Client: An arginine leads a run of three in one loop of my target, an ArsR family transcriptional regulator from Rathayibacter. My binder is an antibody Fv, numbered sequentially along each chain.

Target: MSEYVRPANLTEALDRAIDVLGNRVKVAALLALQEGGATGTELAARLGVSQVLVRYHLVALERLGILTVEPPRSEVDVRRRYFHVDRSALACLVDALNVVLSNTSTEMLPIGGASRTSGLGRADRPAR

Starting binder: VH: QVQLLQGGAGLLKPSETLSLTCAVYGGSVSDYNWSWIRQPPGKGLEWIGEILNNGSTNYNPSLESRISISVDTSKNQVFLRVRFVTAADTAVYFCSGAYDDDDNHGAFEIWGQGTMVTVSS VL: DIVMTQSPLSLPVTPGEPASISCRSSQSLELDEELSALVWYLQKPGQAPHLLIYLGSNLYSGVPGRFSGSGSGTDFTLKISRVEVEDVGVYYCMQNLEPPYTFGQGTKLEIK

Structure prediction before any mutation:
């Protein structure tokens, strides 16, 4: 049994919100992006971290739908993309945490992420 | 296909300023994040600093107060300056580029041939 | 600073035999289960270093397939399945997780 315990009262949406909002690099990137879109190189410089580390977290946030990229992903050779916060998606992540404070969170759309995000960070665990 | 040609002074006296150039051929200086790496004779490699393609710099704390790295996009060149050199700065100095794109892995893909810098004691 | 420690520092080999070089970091370089912020270079005599492997295990374009990288967390290995005379030189691991980027001490591979 993994030492990583997943208590039964956590929804998938809440568990994902903890994984994102409990990560310093992801949160720092989200804070920096509130001022406007940026490239990975610009964020690495602002945050004082390597390009490989920041891009890893930016790509992870994009895969979760928290960030969008400009221009969009395509097969065309694009040198640089700007990462932008999807405020609606971020609000859903934040709202998942509000269940700790109140009982109104049942209106949150379940992150049907079993099809989209079920493998993130838990790929080696059988899906239920 | 991108090639780096290094230039600059190789023999210095203590307290002088080391000035090196790295000219980029077959590509744009703007496509890479640039680093300088040095190697004292018979010893290992030391990363001494970088300049990102947005002009931001990170320097190794061991030289931070004495080093500056810059880029001239019109000349397609990268520059290194190290002030107040001593015998401890005697080394081969390499310029190196890491291609800057979405898939940036940060590895140094292209290297100059190195410039031997000797600081007399 | 992240300290990178290589072993052995000297590695005499006979052509055709395998070789293995170890690199250990003072903290985890893990990005995910498959990728690490770890790079391998070879510096042949009288030359600048050149890239062999990036992200722990990805073989750089043009590097012979006899080279492979493995490991995760803090322990990494470069393997050469069959050493050739052209493989002589000093092998360096490097972490690029955070500045200042740091190298191992180097492993000098020589033909016996």

Consultant: Every structure and binding verdict here is computed, not measured. Residues without a heavy-chain or light-chain label are the target's. Each mutant is compared with the parent sequence, the best so far.

Client: Gain, loss or no change from light-chain Pro99→Thr?

Consultant: No real change is predicted. Neither version has a reliable pose to interpret, and the parent sequence stays.

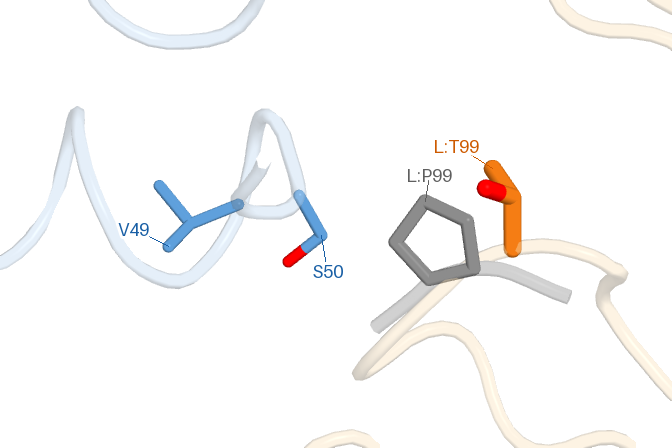
Light-chain Pro99→Thr with Val49 and Ser50; close-ups show old side chains gray, new ones orange and target residues blue. In every panel, a dashed line is a polar contact in that particular model; a bond that most other predictions lack is treated as absent in the text.

Client: I'm curious whether heavy-chain Ser56→Tyr/light-chain Asp32→Tyr holds the target more firmly.

Consultant: Yes, more firmly in the model, and both carry forward. A pose emerges with heavy-chain Tyr56, in CDR-H2, against helical Ala45. Light-chain Tyr32 makes no lasting contact, but neither substitution is tested alone.

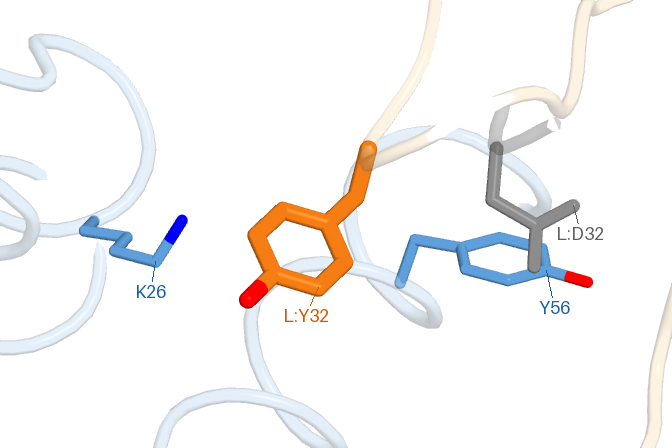
Light-chain Asp32→Tyr with Lys26 and Tyr56.

Client: Does light-chain Glu33→Asp enhance binding?

Consultant: Yes, predicted binding improves, and it is kept. This CDR-L1 glutamate has no stable partner, whereas aspartate forms a salt bridge with Arg63. The shorter side chain may position the charge better.

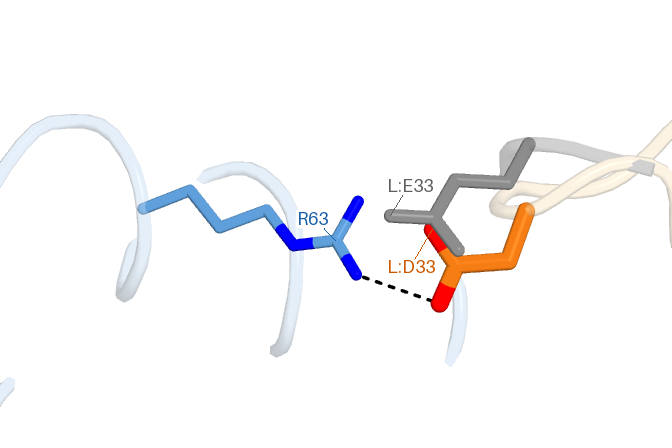
Light-chain Glu33→Asp with Arg63, the old binder overlaid on the new pose.

Client: Is light-chain Pro99→Phe going to bind worse?

Consultant: No, far better by prediction, and it joins the parent sequence. In CDR-L3, proline only grazes Ser50, while phenylalanine lies against both Val49 and Ser50. Covering this loop with a broad nonpolar ring apparently outweighs losing the salt bridge from heavy-chain Asp100 to Arg80.

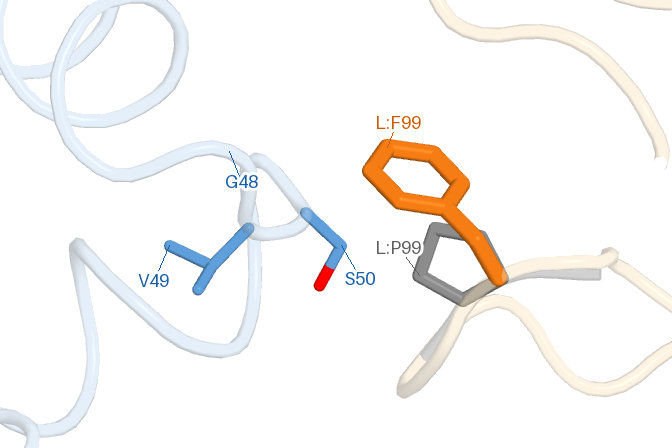
Light-chain Pro99→Phe with Gly48, Val49 and Ser50.

Client: Judge heavy-chain Tyr56→Glu/Asp100→Leu: does binding drop?

Consultant: Yes, predicted binding drops sharply, so both are discarded. The glutamate still meets Ala45, but leucine cannot reproduce the hydrogen bond to Thr41 or the salt bridge to Arg55 made by heavy-chain Asp100 in CDR-H3. Its neighbours also release Arg79. Removing the aspartate is the likelier cause, though it isn't isolated.

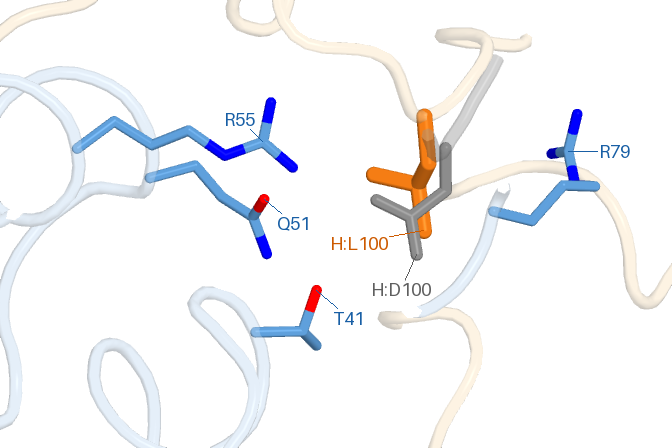
Heavy-chain Asp100→Leu with Thr41, Gln51, Arg55 and Arg79, the old binder overlaid on the new pose.

Client: What would you expect from light-chain Ala37→Thr?

Consultant: I'd expect much weaker binding, so alanine stays. Threonine presses on Val52, which alanine only brushes, while light-chain Tyr32 loses Val59 and light-chain Asn96 loses Val52. A branched side chain may crowd this helix.

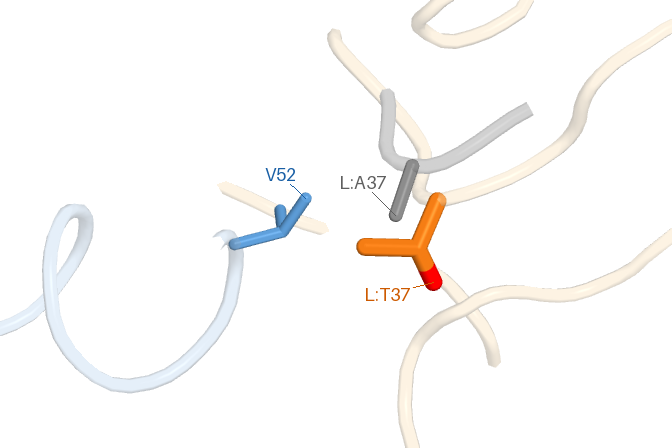
Light-chain Ala37→Thr with Val52.

Client: Gain, loss or no change from heavy-chain Asn104→Phe/light-chain Phe99→His?

Consultant: A predicted loss, and neither is kept. The new phenylalanine rests on Gln51 and Arg55 but gives up asparagine's hydrogen bond to Gln51. The more polar histidine keeps Ser50 and loses Val49. Either could be responsible.

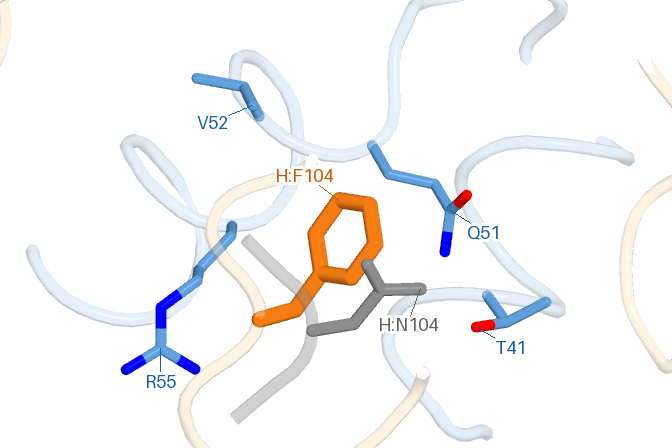
Heavy-chain Asn104→Phe with Thr41, Gln51, Val52 and Arg55.

Client: Would heavy-chain Tyr56→Val/His105→Val/light-chain Phe99→His grip more firmly?

Consultant: No, less firmly as modelled, so the parent sequence stands. The valines preserve the contact with Ala45 and the faint one with Val52, respectively. Histidine now keeps Val49 and loses Ser50. Both histidine mutants cover less of that loop, which suggests, without proving, that phenylalanine suits it better.

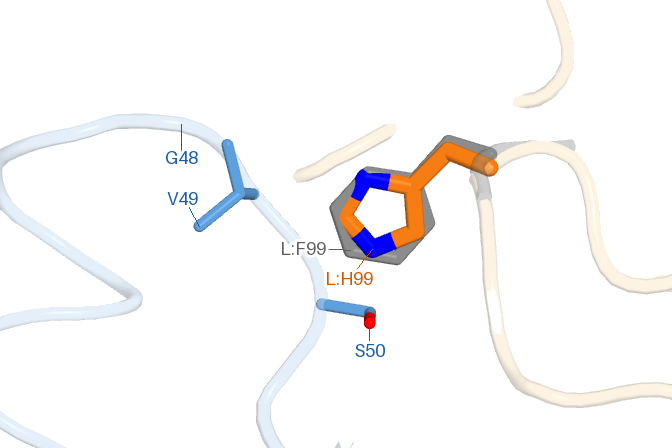
Light-chain Phe99→His with Gly48, Val49 and Ser50.

Client: Does heavy-chain Asn33→Asp/light-chain Glu30→Pro/Leu31→Pro enhance binding?

Consultant: No, predicted binding is essentially unaltered, and none is adopted. The aspartate, in CDR-H1, gains a hydrogen bond to Gln51 as heavy-chain Asn104 loses its own. The prolines give up a glancing contact with Met1 and most of the contact with the target's Tyr56. Gains and losses may cancel.

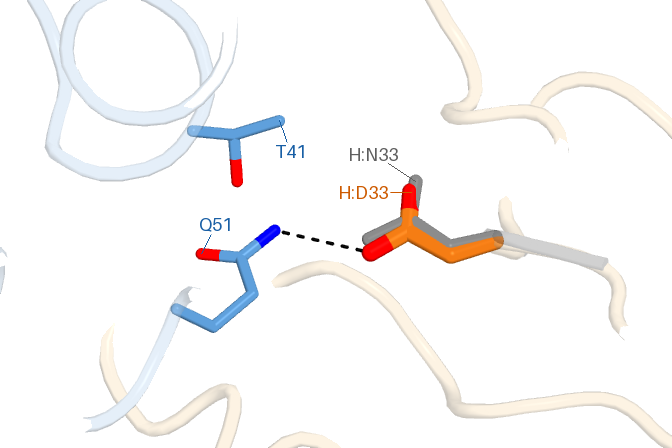
Heavy-chain Asn33→Asp with Thr41 and Gln51.

Client: Is light-chain Ala37→Gly going to bind worse?

Consultant: No, about equally in the model, and alanine remains. Both only skim Val52, whose contact passes from light-chain Asn96 to light-chain Leu31. This position seems to tolerate less bulk more readily than more.

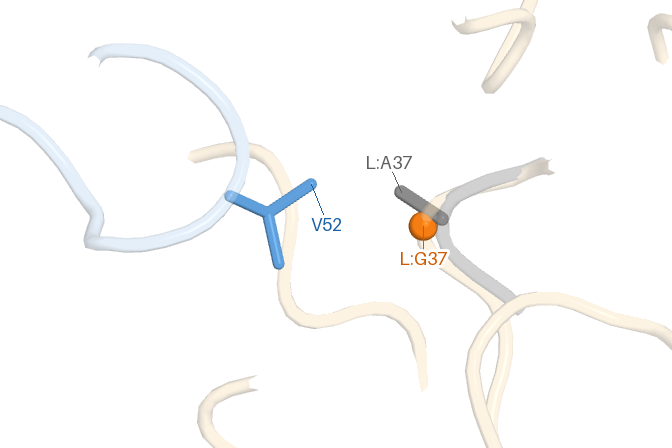
Light-chain Ala37→Gly with Val52.

Client: Judge heavy-chain Asp31→Glu/light-chain Asn96→Phe: does binding drop?

Consultant: Yes, steeply by prediction, so both are rejected. Glutamate still touches Arg79 and bonds to it through the backbone, but aspartate's salt bridge is gone. Phenylalanine keeps Val52 while losing the backbone hydrogen bond to Ser50. Their separate costs are unknown.

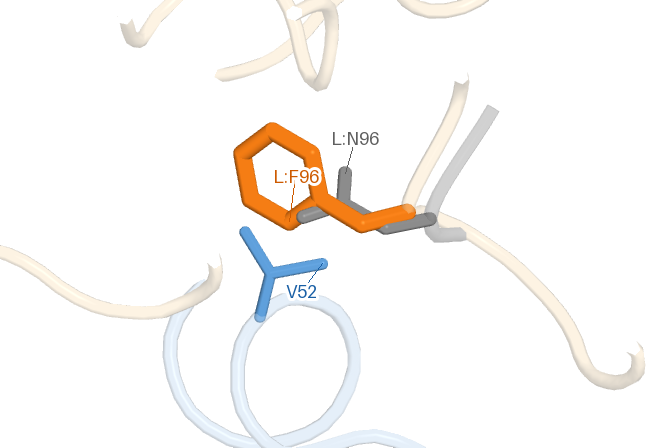
Light-chain Asn96→Phe with Val52.

Client: What might heavy-chain Asn54→Tyr/Tyr99→Phe do to binding?

Consultant: Probably nothing, the prediction says, and neither carries forward. The new tyrosine settles against Thr41 and Glu42, which asparagine hardly reaches. Phenylalanine lies against Arg79 as tyrosine does, so the hydroxyl looks dispensable in this pose. The added contact brings no evident benefit.

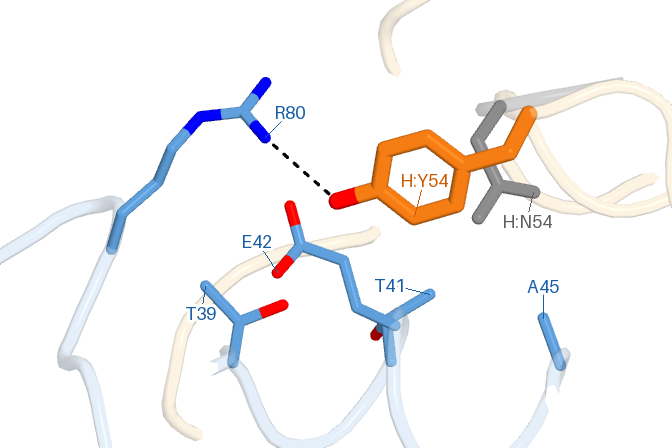
Heavy-chain Asn54→Tyr with Thr39, Thr41, Glu42, Ala45 and Arg80.

Client: Gain, loss or no change from heavy-chain Asn53→Thr/Asp101→Gly/light-chain Tyr32→Asp?

Consultant: A predicted gain, and all three enter the parent sequence. Threonine, like asparagine, only brushes the target. Glycine trades aspartate's contact with Arg79 for a backbone hydrogen bond to Arg55, while heavy-chain Tyr99 and Asp102 gain hydrogen bonds to Asp77. The restored light-chain Asp32 lacks tyrosine's contact with Val59 but hydrogen-bonds to the target's Tyr56. Glycine's flexibility may let CDR-H3 resettle, though the credit cannot be divided.

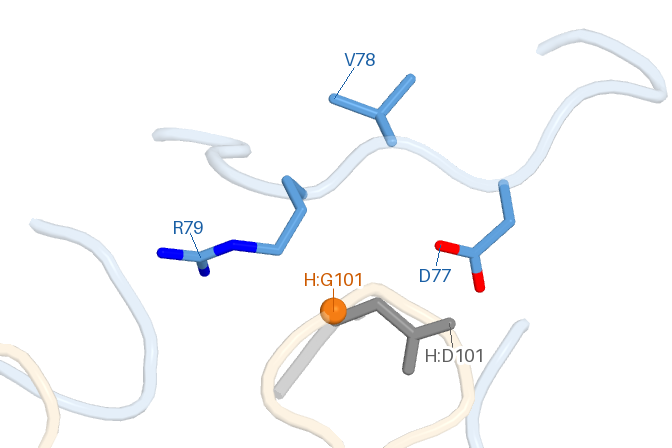
Heavy-chain Asp101→Gly with Asp77, Val78 and Arg79, the old binder overlaid on the new pose.

Client: I wonder whether light-chain Leu35→Ala/Asn96→Leu binds more firmly.

Consultant: No, less firmly in the model, so neither stays. Alanine loses a faint contact with the target's Tyr56. The new leucine keeps the backbone bond to Ser50 and adds Val52, but light-chain Leu97 leaves Leu53, and heavy-chain Asp100 loses its backbone bond to Arg79. The cost may be indirect.

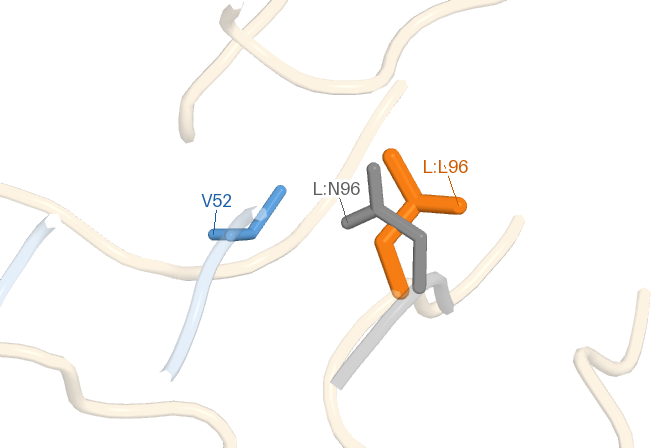
Light-chain Asn96→Leu with Val52.

Client: Does light-chain Leu31→Asp enhance binding?

Consultant: No, it reduces predicted binding, and leucine stays. Leucine nestles against Leu53 and the target's Tyr56, with a backbone bond to the latter. Aspartate keeps Leu53 but turns to hydrogen-bond with Asn23 and His57, while heavy-chain Tyr99 releases Asp77. The new polar partners seem to pull the binder from a better fit.

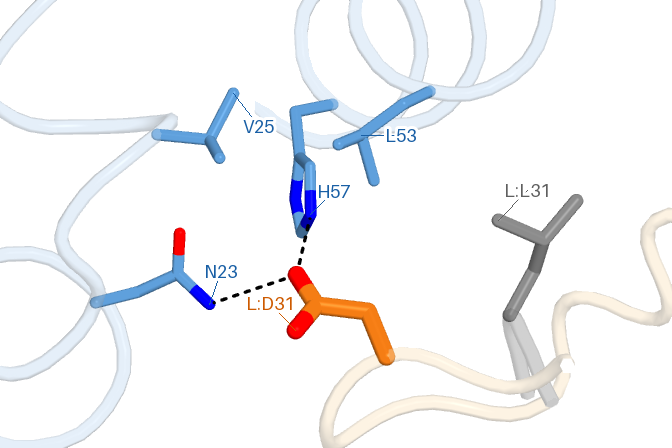
Light-chain Leu31→Asp with Asn23, Val25, Leu53 and His57, the old binder overlaid on the new pose.

Client: Is heavy-chain Asp100→Thr/Asn104→His/light-chain Leu35→Thr going to bind worse?

Consultant: Yes, far worse by prediction, and all are discarded. Histidine preserves the Gln51 hydrogen bond, and the light-chain threonine loses only a faint contact. Heavy-chain Thr100, however, forfeits the Thr41 hydrogen bond and the salt bridges to Arg55 and Arg79. Again a large loss accompanies removing this charge, albeit alongside other substitutions.

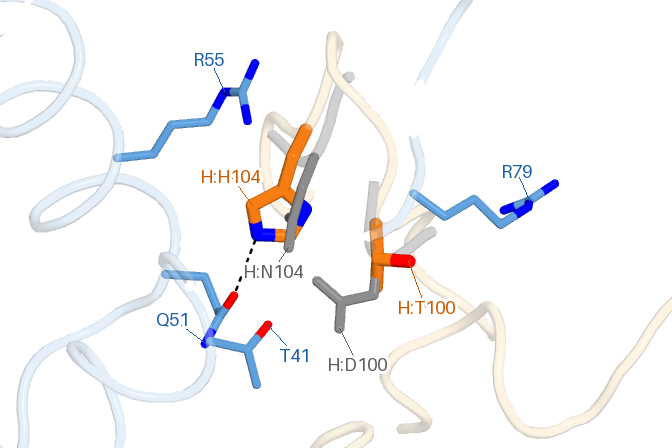
Heavy-chain Asn104→His and Asp100→Thr with Thr41, Gln51, Arg55 and Arg79.

Client: Judge light-chain Glu34→Gln/Ala37→Ile: does binding drop?

Consultant: Yes, predicted binding drops, so the parent sequence stands. Neither glutamate nor glutamine has a lasting partner. Isoleucine pushes against Val52, the pose moves, and heavy-chain backbone bonds to Arg55 and Arg79 disappear. That fits the crowding inferred for threonine, though glutamine may contribute.

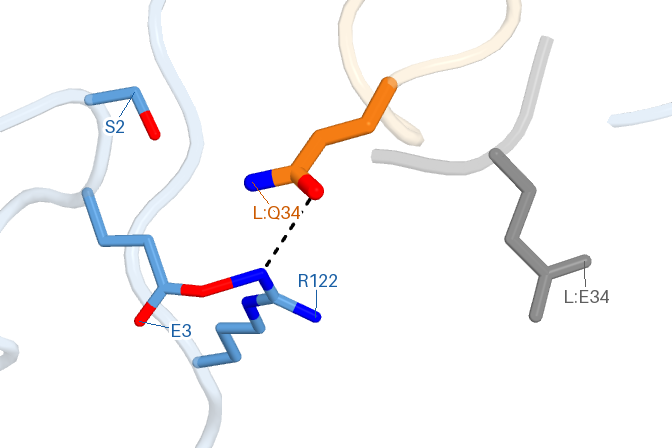
Light-chain Glu34→Gln with Ser2, Glu3 and Arg122, the old binder overlaid on the new pose.

Client: Which design is best overall, and what does this target want?

Consultant: The best carries heavy-chain Asn53→Thr/Ser56→Tyr/Asp101→Gly and light-chain Glu33→Asp/Pro99→Phe. It has a confidently modelled interface and is predicted to bind far better than the start.

Final binder: VH: QVQLLQGGAGLLKPSETLSLTCAVYGGSVSDYNWSWIRQPPGKGLEWIGEILTNGYTNYNPSLESRISISVDTSKNQVFLRVRFVTAADTAVYFCSGAYDGDDNHGAFEIWGQGTMVTVSS VL: DIVMTQSPLSLPVTPGEPASISCRSSQSLELDDELSALVWYLQKPGQAPHLLIYLGSNLYSGVPGRFSGSGSGTDFTLKISRVEVEDVGVYYCMQNLEFPYTFGQGTKLEIK

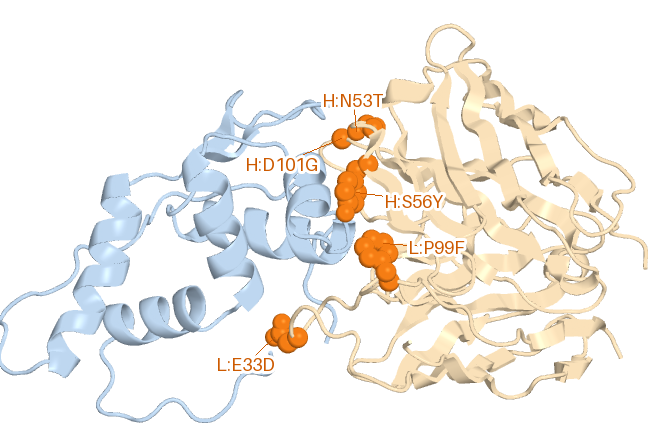
The final complex, with the target pale blue, the binder pale orange and side chains differing from the start as orange spheres.

Consultant: The predictions favor aspartates facing the arginines: heavy-chain Asp100 for Arg55 and Arg79, heavy-chain Asp31 for Arg79, and heavy-chain Asp102 for Arg73 and Arg81, although that last position is never varied. Hydrogen bonds complete the arrangement, from heavy-chain Tyr99 to Asp77, heavy-chain Asn104 to Gln51, and the backbone of heavy-chain Gly101 to Arg55.

Elsewhere they favor nonpolar cover: light-chain Phe99 over Val49 and Ser50, heavy-chain Tyr56 on Ala45, and light-chain Leu31 against Leu53 and the target's Tyr56, which also hydrogen-bonds with light-chain Asp32.

They argue against branched side chains at light-chain 37 and aspartate at light-chain 31. With less certainty, since the substitutions come in combination, they also disfavor removing the charge at heavy-chain 100, histidine at light-chain 99, and bulky hydrophobic residues at light-chain 96.